# Substitutions in a nanobody against acylneuraminate cytidylyltransferase

Target, acylneuraminate cytidylyltransferase from Pseudomonadota: MRIDAIVLARGGSKGIPNKNLEIVNGKPLIFWTIEQLKCCERINDIWVSSDSDEILDYSARHETQTIKRPGQLANDRASSESAWLHAVDYIEQSFQIKTNLIVAPQVTSPIRSNDDFTNAINHFLNEKADSLLSVMKLNDYFIWENKNSQFQPINYNFKNRALRQNIPHTYLENGSIYIFKTTILREHNNRLGGKITFYCMDKYKQFQIDETEDIKLCEAIMEKYQ

Starting nanobody: QVQLVESGGGSVQAGGSLRLSCAASGNTSSIYTMGWFRQGPGKEREGVASIYRGSGFTYYTDSVKGRFTISQDNAKNTIYLQMNSLKPEDTAMYFCAGAREPNRHALRPEVYNYWGRGTQVTVSS

In silico complex, binder last:
């Protein structure tokens, strides 16, 4: 059974120019995801999909395979699923092979332990899952919504703040790691489908880099939690 | 359907150099990765160096880094191993291998599908 990692890293970005190559904690942002993937013995190969020759050139120097992504699949309207489908088709057609499991990390989630990918894959296999997302537990949070200018709770009754065990178990999808069978991606046009399981991650790993201010926060955490 | 033929083996004094060649023939378009392996007396076959034919990316085992260089001539379907600063512990039968699939574990013998018969390298002290 092949396990392939596919890293999506387009050249354009909204908040931070050239975000995937922006220096974070002394290295380009994409470096952290690539190095964390390399720590996972079970990953057969690591593929970087980009429209940017600069990102592809960097990636090729760091023990990854590269996939040139068409510009129409790298704009603000293109889904991640369309980019993953393109990557899987490229791999299968170019090498006459069949992919099985896809490990799909977000480059903008650089905070991971070196064993997170290994543990996520093992959990996926042990649960006999078809897809996986990484999450953070939200059990200690009171969650509210604004629905048509009416503020109301989602996960508790504020008029009866009894025992904490009455709060439902809830989770935040943190975007850091997705694992899915190629068949799920093709049949559902979606990273999630079939039997879905969660990979729970520590609270400090939830932070993403979307804006320049996020860089300093993530660097402080990375320095503390190496 | 794929044949790999090694050449360039022989005997050399410690500190010397040898250049191995491996010519591929047959359905060579099915080969994504080529590599050099070695097996010393009473030892298991171990990866020495490998190269991705498309990208040219190379892998080396730690004991040969800085001393050995793998290269390719895709027009001739041939890879080379330049071995410099040879040591007695480099004495082994050296094998050429080819893999049909991309795999970043390119120094592991189990990811390879095609094997040559080997060429002996002997380094005397």

The target site combines a hydrophobic patch (W47, F95, I97) beside R2, a stretch from K38 to I46 with exposed backbone and acidic E41 and D45, and a mostly polar edge from A60 to Q65. Numbering is sequential along each chain, with no antibody scheme.

All structures and binding effects here are computed, not measured. Each mutant is made from the current lead, initially the starting nanobody, and compared with it. Substituted residues belong to the binder, and the residues they touch belong to the target.

## Y32K and H105V

Problem: Y32 in CDR1 rests against F95. H105 in CDR3 touches E41 and hydrogen-bonds to the E41 and I43 backbone. How do lysine and valine fare?

Solution: The mutant ranks far worse, with no reliable binding pose. Losing two contacting rings may be responsible, but their effects cannot be separated.

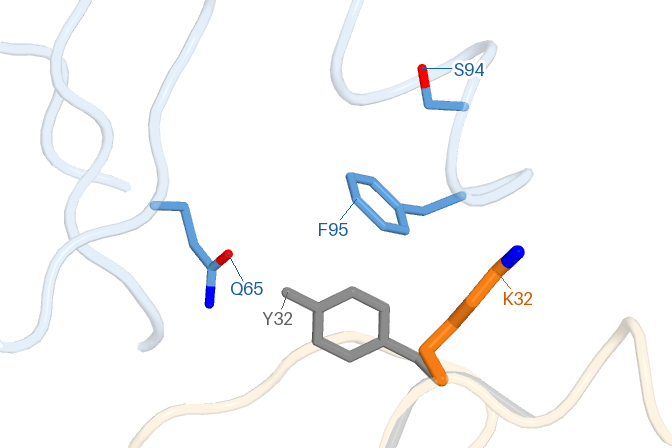
Y32K laid onto the lead's pose, with the old side chain gray, the new one orange, and target Q65, S94 and F95 blue. The close-ups each come from a single predicted structure, whose polar contacts are dashed; the text goes by what most predictions agree on, which may be fewer bonds.

## F57R and N103T

Problem: F57 in CDR2 lies against E63. N103 in CDR3 touches N44, and its backbone hydrogen-bonds to D45. What do arginine and threonine change?

Solution: The pair is predicted to be harmless, ranking about level, and is not kept. R57 reaches A60 and E63. T103 loses the N44 packing but keeps the backbone bond, suggesting that asparagine itself is dispensable.

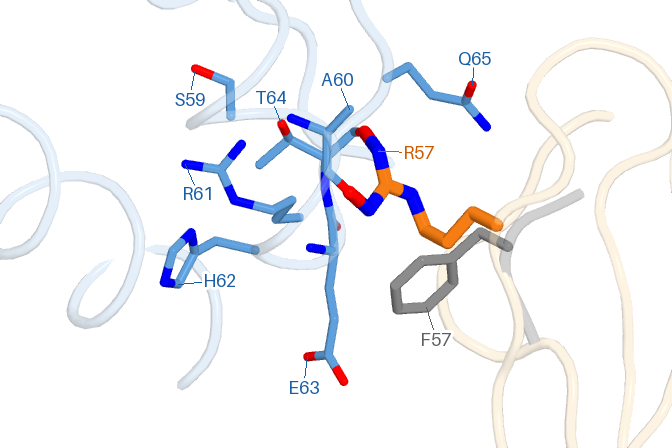
F57R beside target A60, E63 and T64.

## Y52L and N103F

Problem: Y52 in CDR2 leans on Q65, while N103 meets N44 and D45. What if both become more hydrophobic?

Solution: Predicted affinity is much lower, and no dependable pose emerges. A phenyl ring may fit poorly beside polar N44 and D45, although Y52L could also contribute.

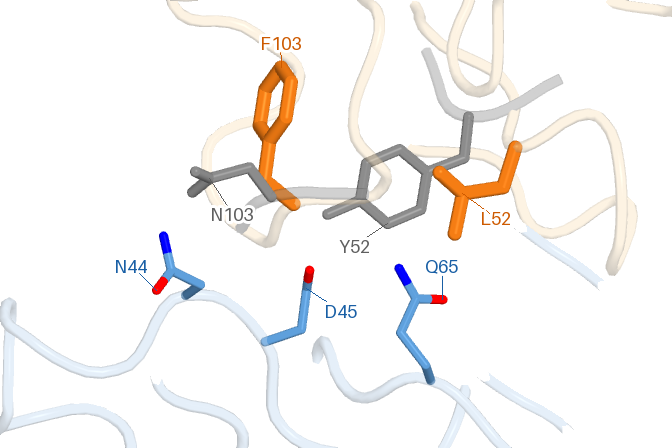
N103F and Y52L with target N44, D45 and Q65.

## F57R and P102N

Problem: F57 contacts E63. P102 in CDR3 nestles against W47, F95 and I97, its backbone hydrogen-bonding to R2. How do arginine and asparagine compare?

Solution: This mutant ranks far lower and cannot be placed confidently. F57R is tolerated alongside N103T, so suspicion falls on P102N, which offers the hydrophobic patch a flexible, polar residue.

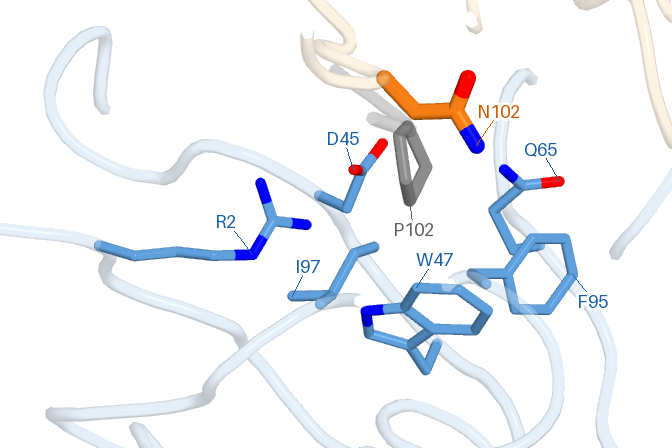
P102N among target R2, W47, F95 and I97.

## Y52A and N103T

Problem: Y52 touches Q65, and N103 lies along N44 and D45. What follows from alanine and threonine?

Solution: The pair is predicted to be harmful. A52 makes no lasting contact, whereas T103 keeps the D45 bond and adds one to the N44 backbone. Given threonine's earlier tolerance, the lost Q65 contact is the likelier cause.

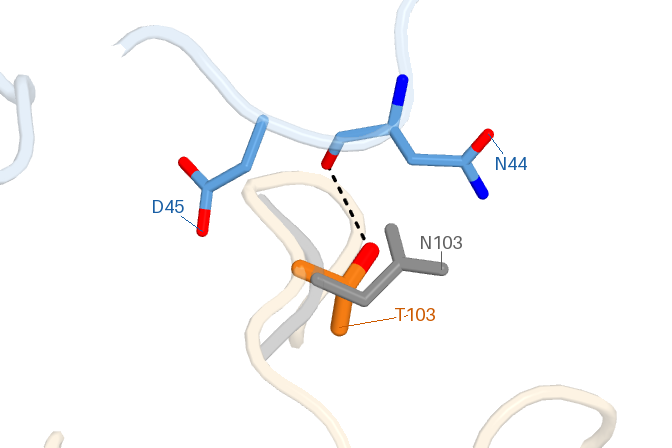
N103T next to target N44 and D45.

## Y32P and N103R

Problem: Y32 meets F95, and N103 meets N44 and D45. Where do proline and arginine rank?

Solution: They rank far worse, leaving the pose uncertain. Proline may distort CDR1, or the long arginine may crowd the backbone contact with D45.

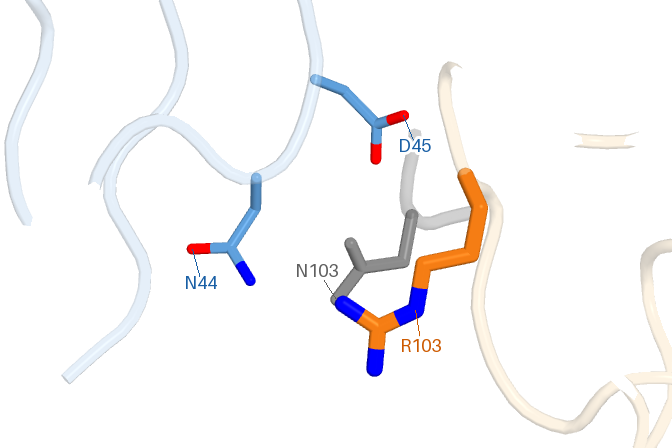
N103R beside target N44 and D45.

## N103G and R104N

Problem: N103 contacts N44 and D45. Its CDR3 neighbor R104 hydrogen-bonds to the backbone of K38, C40 and I43, pairs backbone to backbone with N44, and lies against K38, N44, D45 and I46. What happens when both shrink?

Solution: Predicted affinity is far lower, with no credible pose. Asparagine probably cannot span arginine's hydrogen-bond network, and glycine may loosen the loop.

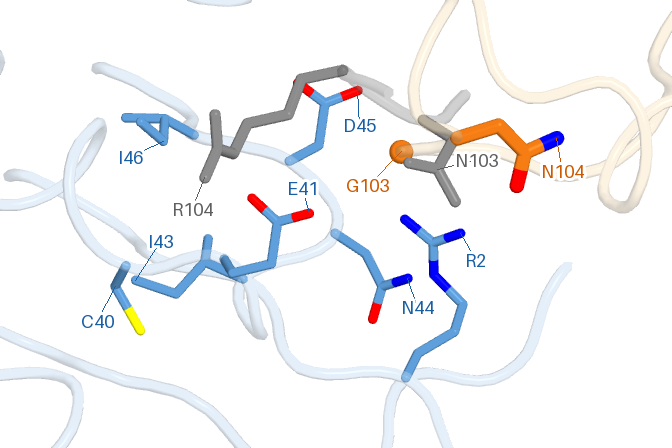
R104N and N103G laid onto the lead's pose, near target C40, I43, N44 and D45.

## Y32E and R100N

Problem: Y32 rests on F95, which R100 in CDR3 only grazes. What do glutamate and asparagine do?

Solution: The ranking is essentially unchanged, so the current lead stays. E32 still contacts F95, and N100 skims I97. Binder Y52 and F57 gain packing while P102 loses W47 and N103 loses N44, changes that may cancel.

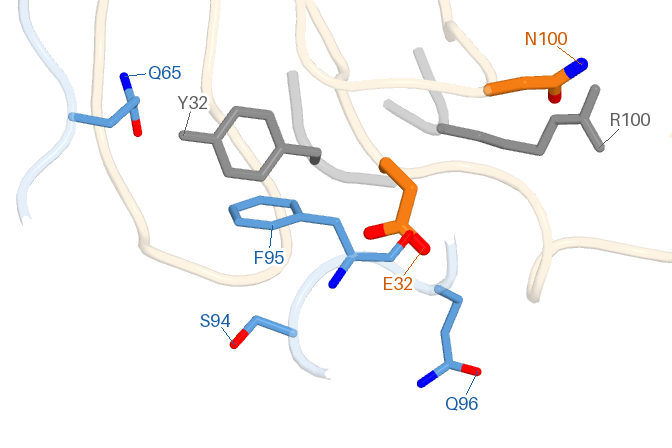
Y32E and R100N near target Q65, F95 and Q96.

## F57E and P102M

Problem: F57 touches E63, while P102 covers the hydrophobic patch and bonds to R2. How do glutamate and methionine fare?

Solution: They are predicted to be very harmful, and no trustworthy pose results. E57 may repel E63, and methionine, though hydrophobic, lacks the ring that probably shapes CDR3.

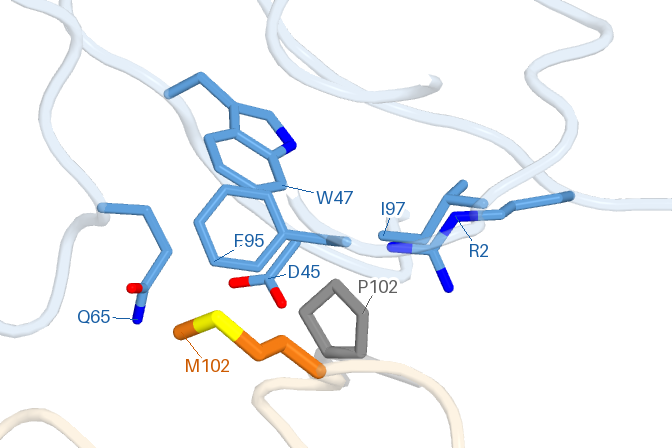
P102M among target R2, W47, F95 and I97.

## G54Q and F57R

Problem: In CDR2, G54 has no stable target contact and F57 leans on E63. What do glutamine and arginine bring?

Solution: The mutant ranks better and becomes the current lead. Its contacts do not explain why: Q54 has no steady partner, R57 only brushes A60, E63 and T64, and binder Y52 loses its packing on Q65. Attraction toward acidic E63 is plausible, but F57R with N103T brings no gain.

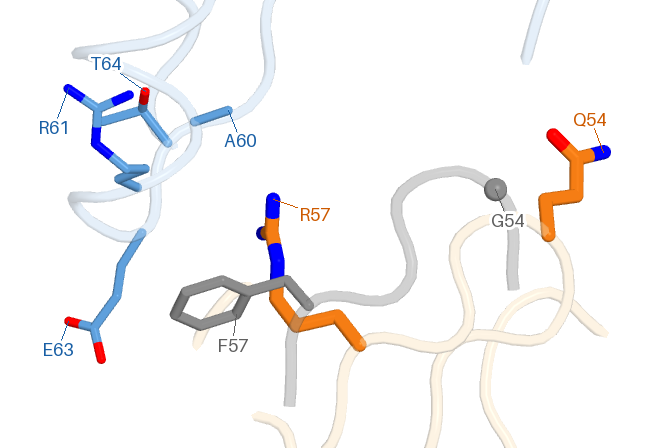
F57R and G54Q with target A60, E63 and T64.

## R57W and R104S

Problem: R57 skims A60, E63 and T64, while R104 bonds along the K38 to I46 stretch. What is the effect of tryptophan and serine?

Solution: This pair ranks far lower, without a reliable pose. Serine is probably too short to replace R104, though bulky W57 may share the blame.

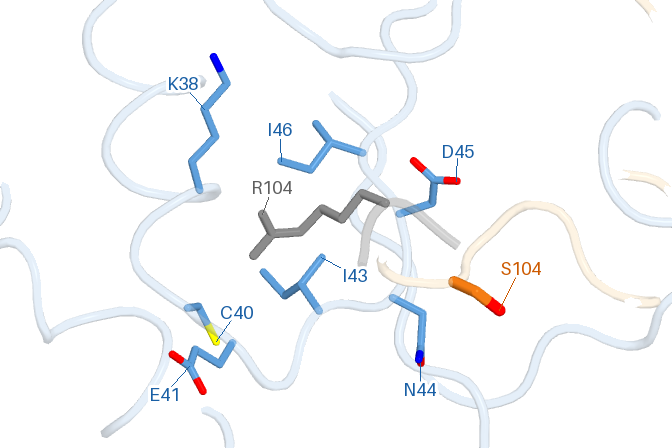
R104S laid onto the lead's pose, near target K38, C40 and I43.

## Y32K and Y59R

Problem: Y32 now hydrogen-bonds to Q65 besides touching F95, and Y59 in CDR2 grazes E63. What if both become positive?

Solution: Predicted affinity is lower. K32 keeps F95 but loses the Q65 bond, and R59 still only grazes E63. Binder H105 also loses its I43 bond, and these losses may outweigh new contacts from binder Y52, Q54 and R57.

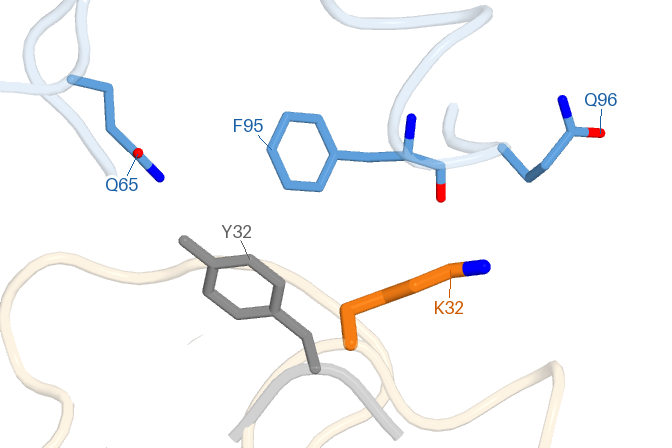
Y32K beside target Q65, F95 and Q96.

## Y32G and R108S

Problem: Y32 engages Q65 and F95, and R108 in CDR3 forms a salt bridge with E41. How do glycine and serine compare?

Solution: They rank far worse. Neither holds a target contact, and binder H105 loses its I43 bond, although binder Y52 and R57 gain hydrogen bonds. Lost F95 packing, a looser CDR1 or the missing salt bridge could each contribute.

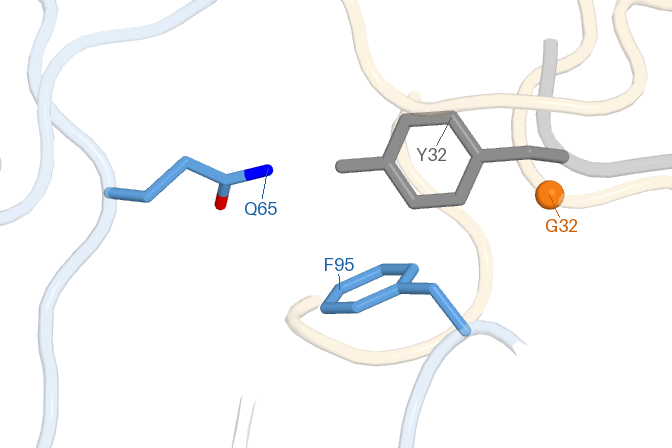
Y32G with target Q65 and F95.

## Y52R and H105F

Problem: Y52 now only brushes Q65. H105 touches E41 and bonds to the E41 and I43 backbone. What do arginine and phenylalanine change?

Solution: The pair is predicted to be helpful and joins the current lead. R52 hydrogen-bonds to Q65, while F105 lies against E41 without histidine's bonds. The new bond may supply the gain, with a flat ring sufficing at 105, but neither substitution is tested alone.

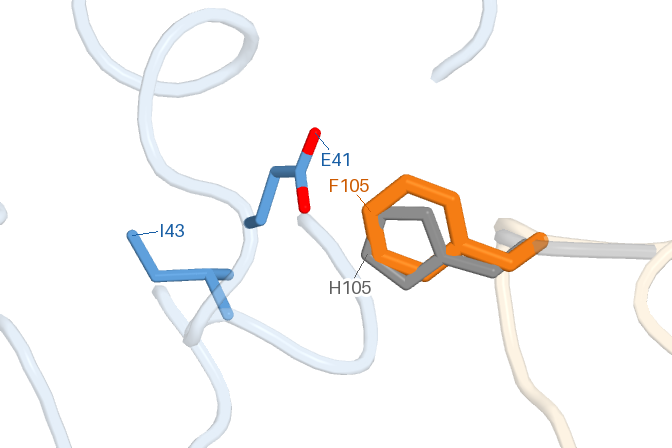
H105F next to target E41 and I43.

## R52Q and R104M

Problem: R52 bonds to Q65, and R104 to the backbone of K38, C40 and I43. What happens when both lose their charge?

Solution: Predicted affinity is much lower, and the pose is unresolved. Methionine is long but its side chain donates no hydrogen bonds, suggesting that length alone cannot replace R104. R52Q may add to the loss.

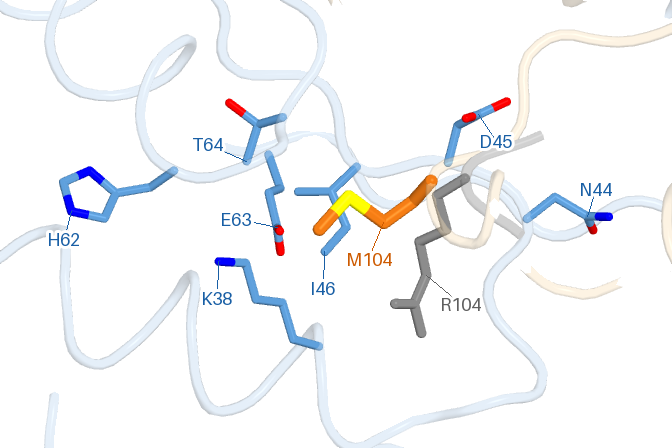
R104M among target K38, N44, D45 and I46.

## Y32T and R108N

Problem: Y32 contacts Q65 and F95, and R108 pairs with E41. Where do threonine and asparagine rank?

Solution: The mutant ranks higher and becomes the current lead. T32 keeps F95 without bonding to Q65, and N108 has no lasting contact. Binder R52 gains a D45 salt bridge and Q65 packing, and binder Q54 reaches F95. The smaller threonine may let CDR2 settle closer, outweighing the lost E41 bridge.

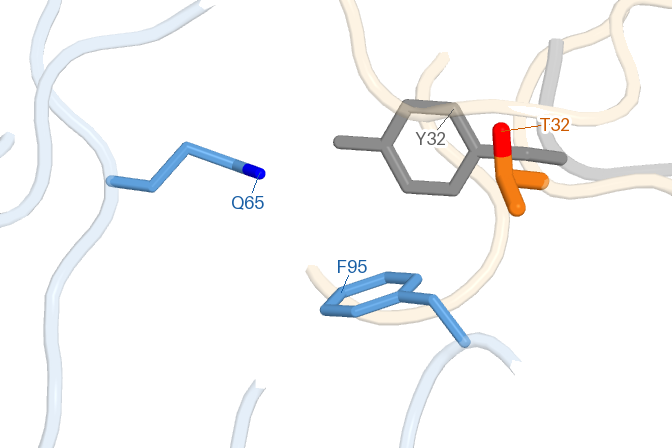
Y32T beside target Q65 and F95.

## What this target wants from a binder

The best design carries Y32T, Y52R, G54Q, F57R, H105F and R108N, and ranks far better than the start, with a confidently predicted interface.

Its sequence: QVQLVESGGGSVQAGGSLRLSCAASGNTSSITTMGWFRQGPGKEREGVASIRRQSGRTYYTDSVKGRFTISQDNAKNTIYLQMNSLKPEDTAMYFCAGAREPNRFALNPEVYNYWGRGTQVTVSS

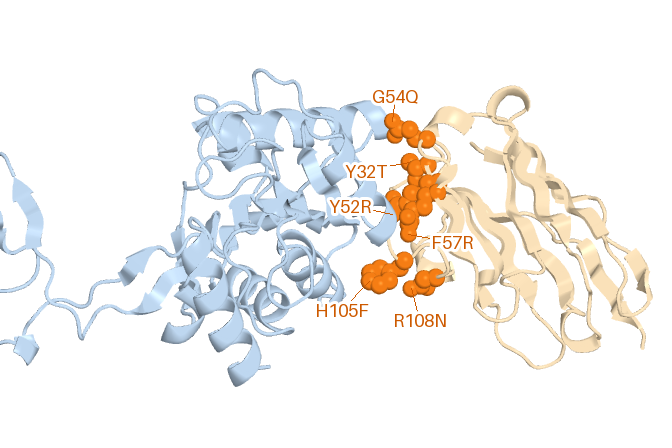
The final complex, with the target pale blue, the binder pale orange and side chains that differ from the start as orange spheres.

The predictions favor a preserved CDR3 core: E101 forming a salt bridge with target R2, P102 on the hydrophobic patch, a modest polar residue at 103, and R104 bonding to the target backbone. A flat ring at 105 appears to suit target E41, while the salt bridge from 108 can be spared.

In CDR2 they favor long polar or positive side chains. In the final model, R52 pairs with target D45, Q54 hydrogen-bonds to target Y90, and R57 bonds to the target A60 backbone while touching E63. In CDR1, a compact threonine at 32 maintains contact with target F95.

The predictions argue against replacing P102 or R104, and against bulky residues at 103, alanine or leucine at 52, and glycine, proline or lysine at 32. Because every mutant carries two substitutions, these single-position preferences remain inferences.